# Mutating a nanobody against head completion nuclease

The target, head completion nuclease (possibly just one domain of it): MKFKQGIYIPKNPEKYIHSYTKMNEHTEYPVYRSSWELSFFKFCDYSPSITKWSSEPVGIKYFNPVKKRQSTYYPDAMIIRNDITFLIEIKPKSQLPGSNSKSSYDKLSAAVNEAKYNAAKSYCEANNMQFIILSDSFFKS

The starting nanobody, numbered sequentially like the target: DVQLQESGGGLVQAGGSLRLSCAASGSNAFRFGAGWWRQAPGKEREFVARIVPGDPPHLADSVKGRFTISIDSAENTLALQMNRLKPEDTAVYYCFAIVNQEYWGQGTQVTVSS

Here is the predicted structure of the unmutated complex.
């Protein structure tokens, strides 16, 4: 399925914090790269419980076990909700570590994702944040 | 790891009511979001309801006005009140909770007889 990309213009811009990571350096507004990201941006924008949010807020270094080198991971979002800061990854269940897929692509993806998520958990522990993976239960309806 | 346990399923006559409960191990299991999906025989699992504390709940069109979802934070339980049940509501109902990732219960059977 072809992903639609685009710029999301917040309706409540006071809630949005623009991040100056490499992913965001050429726009004032968040870029969505999937329908689930667009849905998440809308959720952040309209949710009464979220006071601040950003897209691709930080680069986290991890060792990529497939490429055999240090790489940088950009989680999909950060939100502040009820004074708790969450770092958010949006990922289909089939691409998560521990998926039962036999595809060689999915196995390699799962290994890379495990390394990313372990680094993200460590980053969150060090910064008083909570790392959350949102998948099928949050987005399908 | 979070463990979720549904209860409250059973057999009920059409037009009747049931209240499903989902209990979670550990504290604050429902703080980010939680909900219910269901699966009828031979069909794919379908969305029923989702609640994110502090936001209005979201219900599937097929159950709006009949079902209510709620969280009791003190009891660490999620509930689904199901009123005016129809035979097409017959399914296994699964709760889910989002903690660091999504977790699912084992399911409880709801059977609505005509």
């Amino acid at each position: 399925m072809k992903f639609k990309q685009g710029i999301y213009i917040p309706k409540n811009p006071e809630k949005y914090i623009h991040s100056y990571t490499k992913m965001n350096e050429h726009t004032e507004y968040p870029v969505y790269r999937s329908s689930w990201e667009l849905s998440f941006f809308k959720f952040c924008d309209y949710s009464p419980s979220i006071t601040k949010w950003s897209s691709e807020p930080v680069g986290i270094k991890y060792f990529n076990p497939v490429k055999k080198r240090q790489s940088t991971y950009y989680p999909d979002a950060m939100i502040i909700r009820n004074d708790i800061t969450f770092l958010i990854e949006i990922k289909p269940k089939s691409q998560l570590p521990g998926s039962n897929s036999k595809s060689s692509y999915d196995k390699l993806s799962a290994a890379v994702n495990e390394a990313k998520y372990n680094a993200a958990k460590s980053y969150c522990e060090a910064n008083n944040m909570q790392f959350i993976i949102l998948s099928d239960s949050f987005f399908k309806s | 790891d979070v463990q979720l346990q549904e209860s409250g399923g059973g057999l009920v006559q059409a037009g009747g009511s049931l209240r499903l409960s989902c209990a979670a191990s550990g504290s604050n299991a429902f703080r980010f979001g939680a909900g219910w999906w269901r699966q009828a025989p031979g069909k794919e699992r379908e969305f029923v309801a989702r609640i994110v504390p502090g936001d209005p709940p979201h219900l599937a069109d097929s159950v709006k006005g009949r079902f209510t979802i709620s969280i009791d934070s003190a009891e660490n339980t999620l509930a689904l009140q199901m009123n005016r049940l129809k035979p097409e509501d017959t399914a296994v109902y699964y709760c889910f909770a989002i903690v660091n990732q999504e977790y699912w219960g084992q399911g409880t059977q709801v059977t609505v007889s005509s």

All structures and binding effects here are computed predictions, not measurements.

## 1. R31Q/R50Y/P53D/N100W

Would you keep this variant or drop it? Either way; predicted binding hardly shifts, so the starting design remains the incumbent.

In CDR2, Y50 gives up the arginine's hydrogen bonds to the backbone of target S137 and F138. The backbone bonds from binder positions 31 and 53 to target R81 also go, though D53 finds target N82 and Q31 still bonds to target Q130. In CDR3, W100 keeps its backbone pairing with target I133 and lays its ring against that residue and K121. Gains and losses may simply cancel.

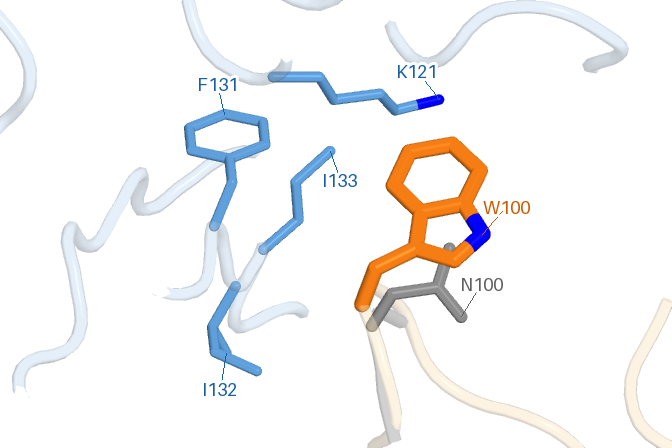
N100W beside target K121, F131, I132 and I133, with the old side chain in gray, the new one in orange and target residues in blue. Here and below, any dashes link polar atoms that lie close in one sampled model; the discussion ignores those that don't recur across predictions.

## 2. V99L

Does V99L weaken or strengthen the association with the target? It is predicted to do neither, and the incumbent stays.

Valine at this CDR3 position only grazes target I132, and the longer leucine does the same. Extra hydrophobic bulk seems to have little to press against.

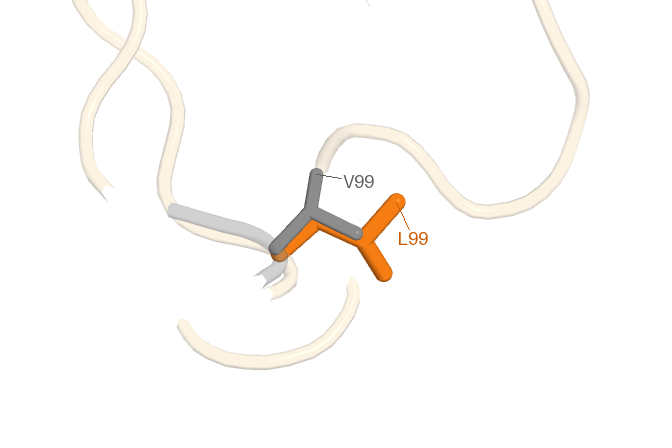
V99L, with no target residue near enough to be drawn.

## 3. F32Y/V99Q

How does F32Y/V99Q change affinity? It probably lowers it, and the variant is dropped.

F32, in CDR1, nestles into a hydrophobic patch formed by target I79, F86, I88, I132 and L134. Tyrosine holds on to only F86 and I132, and loses the backbone hydrogen bond to target R81. Q99 remains as peripheral as valine. The likelier culprit is a polar hydroxyl on a greasy surface, although the pair is not separated.

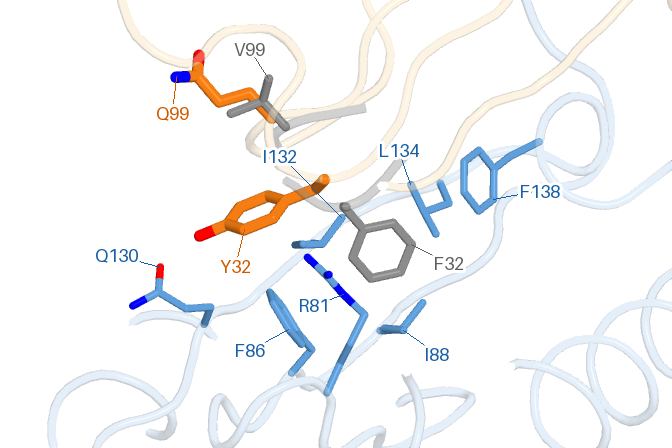
F32Y/V99Q with target R81, F86, I88, Q130, I132, L134 and F138.

## 4. R31A/G54P/F96L/N100R

Does this variant leave binding intact? No, it is predicted to impair it severely, and it is discarded.

The model cannot place this binder reliably, so only the old contacts are known. Alanine cannot make R31's side-chain bond to target Q130, and leucine removes the CDR3 ring resting against target S137. Proline stiffens CDR2 beside target P48 and S49, while arginine adds charge where the binder pairs with target I133. Any of these could contribute.

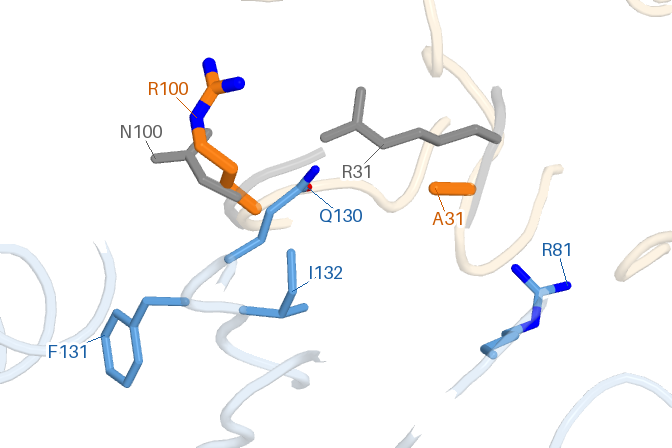
N100R and R31A with target R81, Q130, F131 and I132.

## 5. N100G

How does the N100G variant bind compared with the incumbent? More weakly, by prediction, so N100 stays.

The backbone hydrogen bond to target I133 survives. Elsewhere, binder I98 slips off target F138, and binder P53 loses its bond to target R81. Glycine may make CDR3 too flexible, which would fit with the bulky tryptophan being tolerated in the first variant.

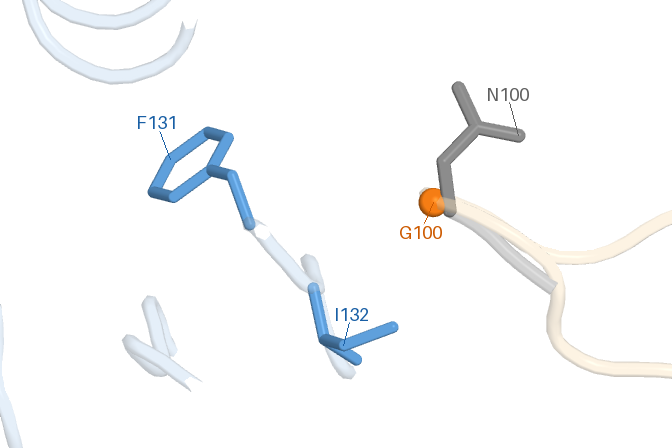
N100G near target F131 and I132.

## 6. Q101H/E102P

Would you keep Q101H/E102P or drop it? Drop it; predicted binding suffers badly.

In CDR3, E102 hydrogen-bonds to both the side chain and the backbone of target S137, a helix residue. Proline can do neither and only skims the surface. Position 101 brushes target I133 both before and after, so losing the carboxylate is the more plausible cause.

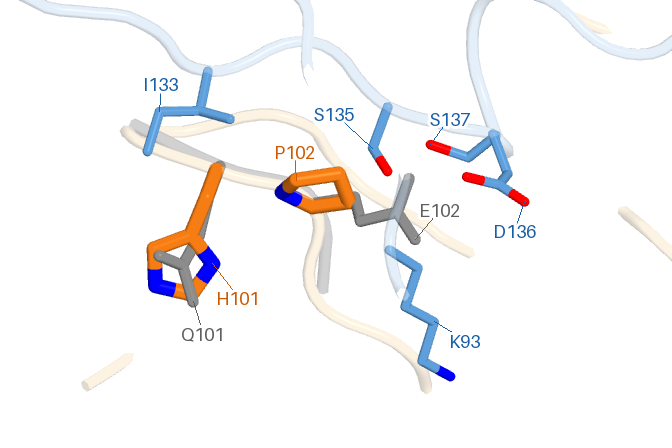
E102P and Q101H with target K93, I133, S135, D136 and S137.

## 7. R31G/F32Y/P53L/I98V

Does this set weaken or strengthen the association? It weakens it sharply in the prediction, and the incumbent stands.

No trustworthy bound arrangement emerges. In the incumbent, binder R31, F32 and P53 all direct backbone bonds at target R81, while I98 covers target L134 and F138. Loosening CDR1, adding a hydroxyl, swapping a CDR2 proline and shortening I98 may together disturb too much, but the blame cannot be divided.

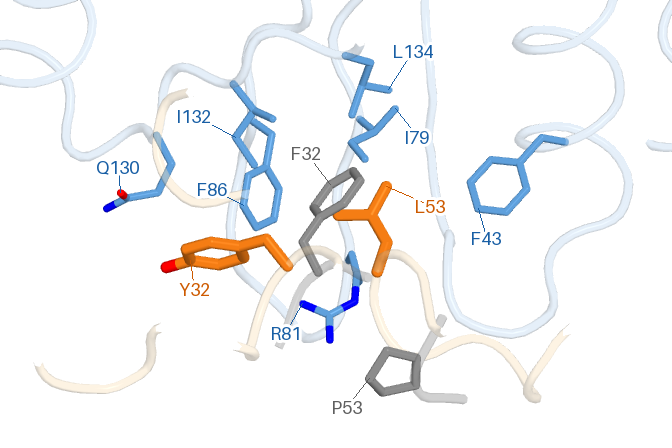
F32Y and P53L with target F43, I79, R81, F86, Q130, I132 and L134.

## 8. D55L

How does D55L change affinity? It probably lowers it, so aspartate is retained.

D55, in CDR2, sits against the target's S47–P48–S49 loop and hydrogen-bonds to both serines. Leucine has no polar group to offer them and leans on target F43 instead. That hydrophobic contact appears to be poor compensation.

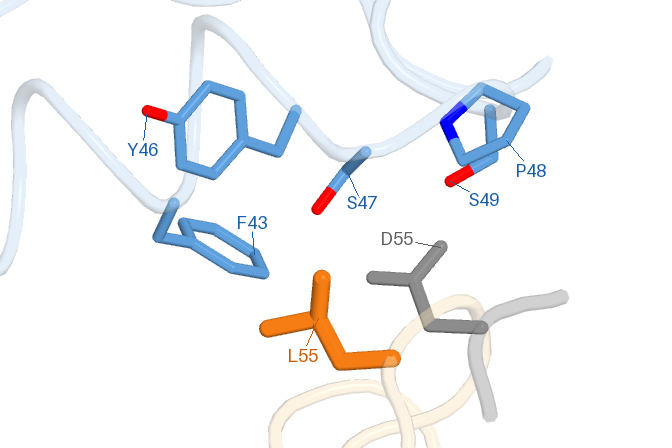
D55L with target F43, Y46, S47, P48 and S49.

## 9. Q101R/E102D

Does Q101R/E102D leave binding intact? Yes, and it is predicted to improve it, making this variant the new incumbent.

The shorter D102 still touches target S137 and bonds to its side chain, though no longer to its backbone. R101 makes only glancing contact with target L96 and I133. The acid at 102 is preserved, but these contacts do not explain the gain or show which mutation earns it.

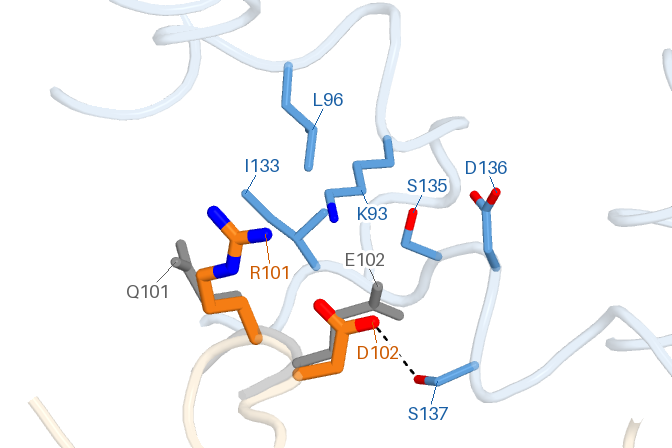
E102D and Q101R with target K93, L96, I133, S135, D136 and S137.

## 10. D102S

How does the D102S variant bind compared with the new incumbent? It is expected to bind far more weakly, and D102 stays.

Serine still hydrogen-bonds to target S137 but no longer fits snugly against it, and binder R50 loses its bond to that residue's backbone. Together with the proline result, this suggests that position 102 needs a carboxylate's charge or reach, and that a small hydroxyl is not enough.

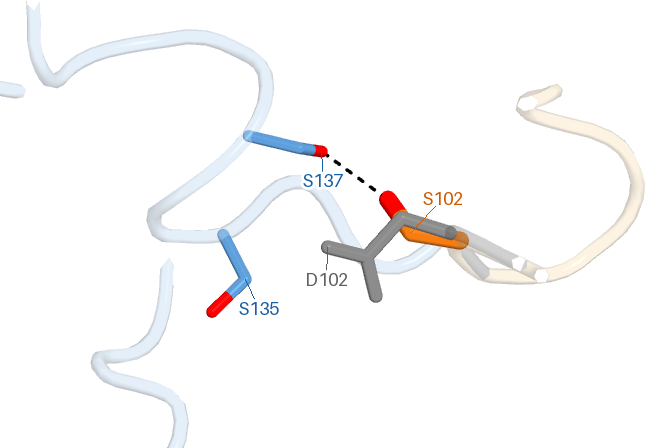
D102S beside target S135 and S137.

## 11. R31T/R50L/P53W/I98V

Would you keep this variant or drop it? Drop it; modelled binding falls steeply.

T31 loses the backbone bond to target R81, though W53 keeps its own. L50 cannot bond to the backbone of target S137 and F138, and V98 retreats from target L134 and F138. Replacing R50 was tolerated in the first variant, so the damage may come from loosening both grips on F138 at once, though nothing isolates this.

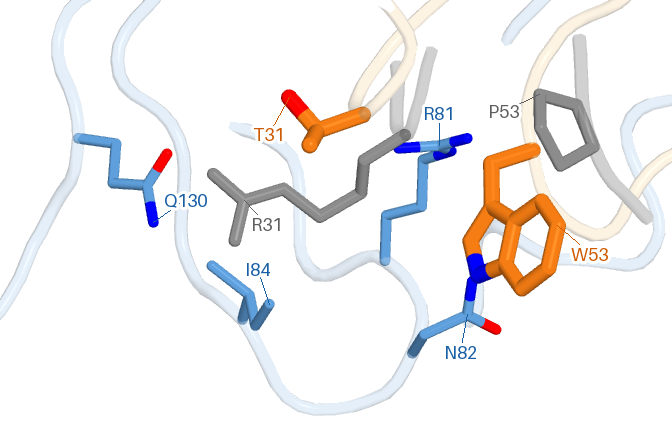
P53W and R31T with target R81, N82, I84 and Q130.

## 12. R31K/D55N/I98G/N100D

Do these mutations weaken or strengthen the association? They are predicted to weaken it greatly, and none is carried forward.

The model settles on no convincing complex. Lysine keeps the charge at 31, but D55N neutralizes the partner of the target's serine loop, and N100D puts an acid by target I133. I98G strips away the side chain covering target L134 and F138, making it a reasonable but unproven suspect.

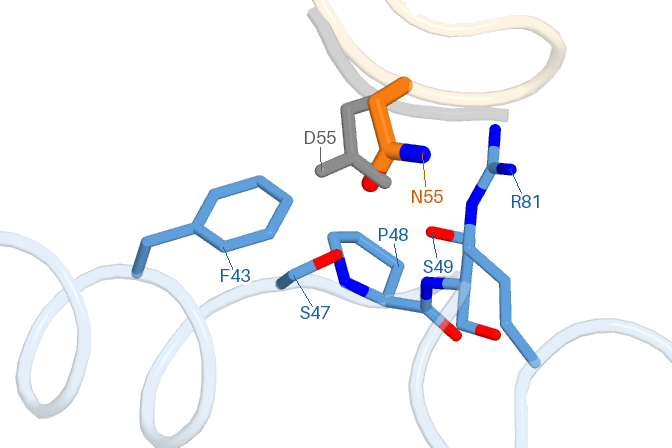
D55N, laid onto the earlier design's pose, with target F43, S47, P48, S49 and R81.

## 13. G54V

How does G54V change affinity? It probably lowers it, and glycine stays.

Valine presses against target P48 and S49, which glycine only grazed. However, its CDR2 neighbors D55 and P56 both lose contact with target P48. The branched side chain may nudge the loops apart or strain a turn that suits glycine.

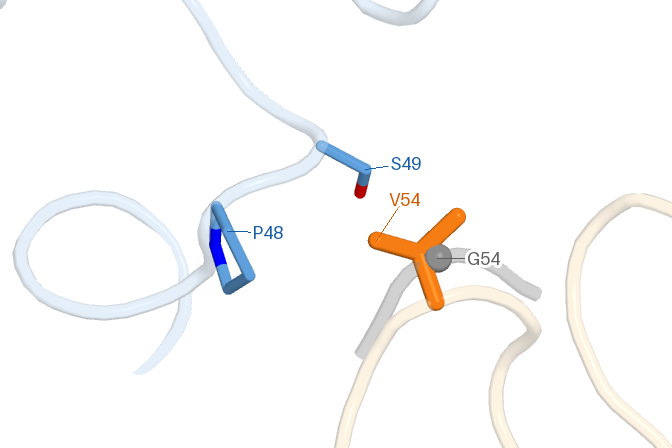
G54V beside target P48 and S49.

## 14. V99P

Does V99P leave binding intact? Yes, and the prediction is that it improves it, so this variant becomes the incumbent.

Like the other residues tried here, proline scarcely reaches target I132. Binder I98 gains contact with target S137 and binder R31 with target F86, while D55 loosens against the serine loop but keeps its side-chain bonds. Since leucine made no difference, proline may help by holding CDR3 in a favorable shape.

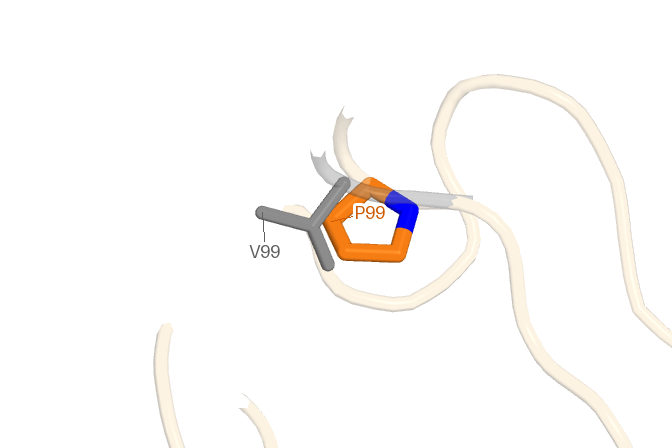
V99P, with no target residue close enough to appear.

## 15. A29P/R31Q/G33A/H58Y

How does this variant bind compared with the incumbent? More tightly, by prediction, and all its mutations are kept.

In CDR1, A33 adds a methyl group against target F138, which neighboring F32 now reaches too. Q31 keeps its contacts with target R81 and F86 but loses the bond to Q130, and P29 has no lasting target contact. In CDR2, H58 merely brushed target S141, whereas Y58 lies along target K140 and hydrogen-bonds to it, although binder R50 loses some backbone bonds nearby. A33 and Y58 look like the useful additions, but neither is tested alone.

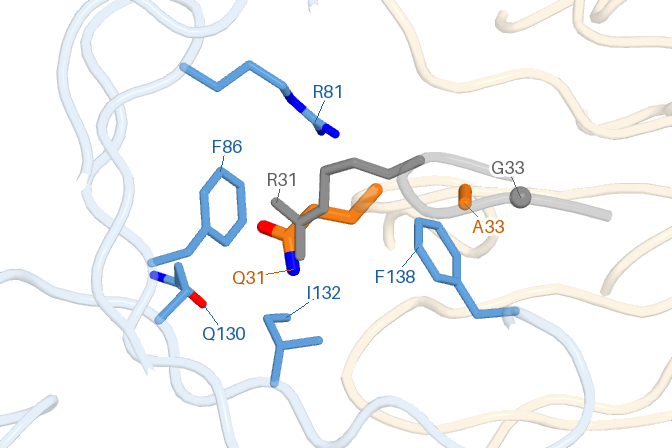
R31Q and G33A with target R81, F86, Q130, I132 and F138.

## What this target wants

The best design carries A29P/R31Q/G33A/H58Y/V99P/Q101R/E102D. It is predicted to bind far better than the start, with a confidently modelled interface.

Its sequence is: DVQLQESGGGLVQAGGSLRLSCAASGSNPFQFAAGWWRQAPGKEREFVARIVPGDPPYLADSVKGRFTISIDSAENTLALQMNRLKPEDTAVYYCFAIPNRDYWGQGTQVTVSS

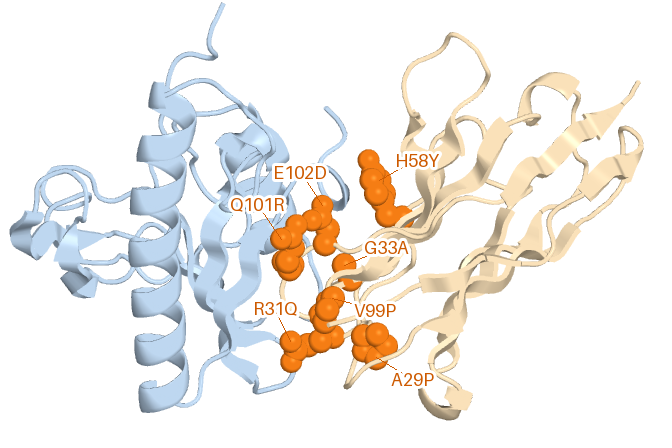
The final complex, with the target in pale blue, the binder in pale orange and side chains that differ from the start as orange spheres.

The predictions favor a hydrophobic center, with binder F32 on the target patch of I79, F86, I88, I132 and L134, and binder I98 and A33 against target F138. Around it, they favor an acid at binder position 102 for target S137, D55 for target S47 and S49, and Y58 for target K140. Framework residues W37, F47 and W104 also lie against the target's S137–K140 stretch.

Backbone hydrogen bonds tie CDR1 to target R81 and binder position 100 to target I133, and loop shape seems to matter too, with glycine favored at 54 and proline at 99. The predictions argue against valine at 54, leucine at 55, glycine at 100 and serine at 102. Tyrosine at 32, proline at 102 and smaller residues at 98 also look worth avoiding, though they appear only alongside other mutations.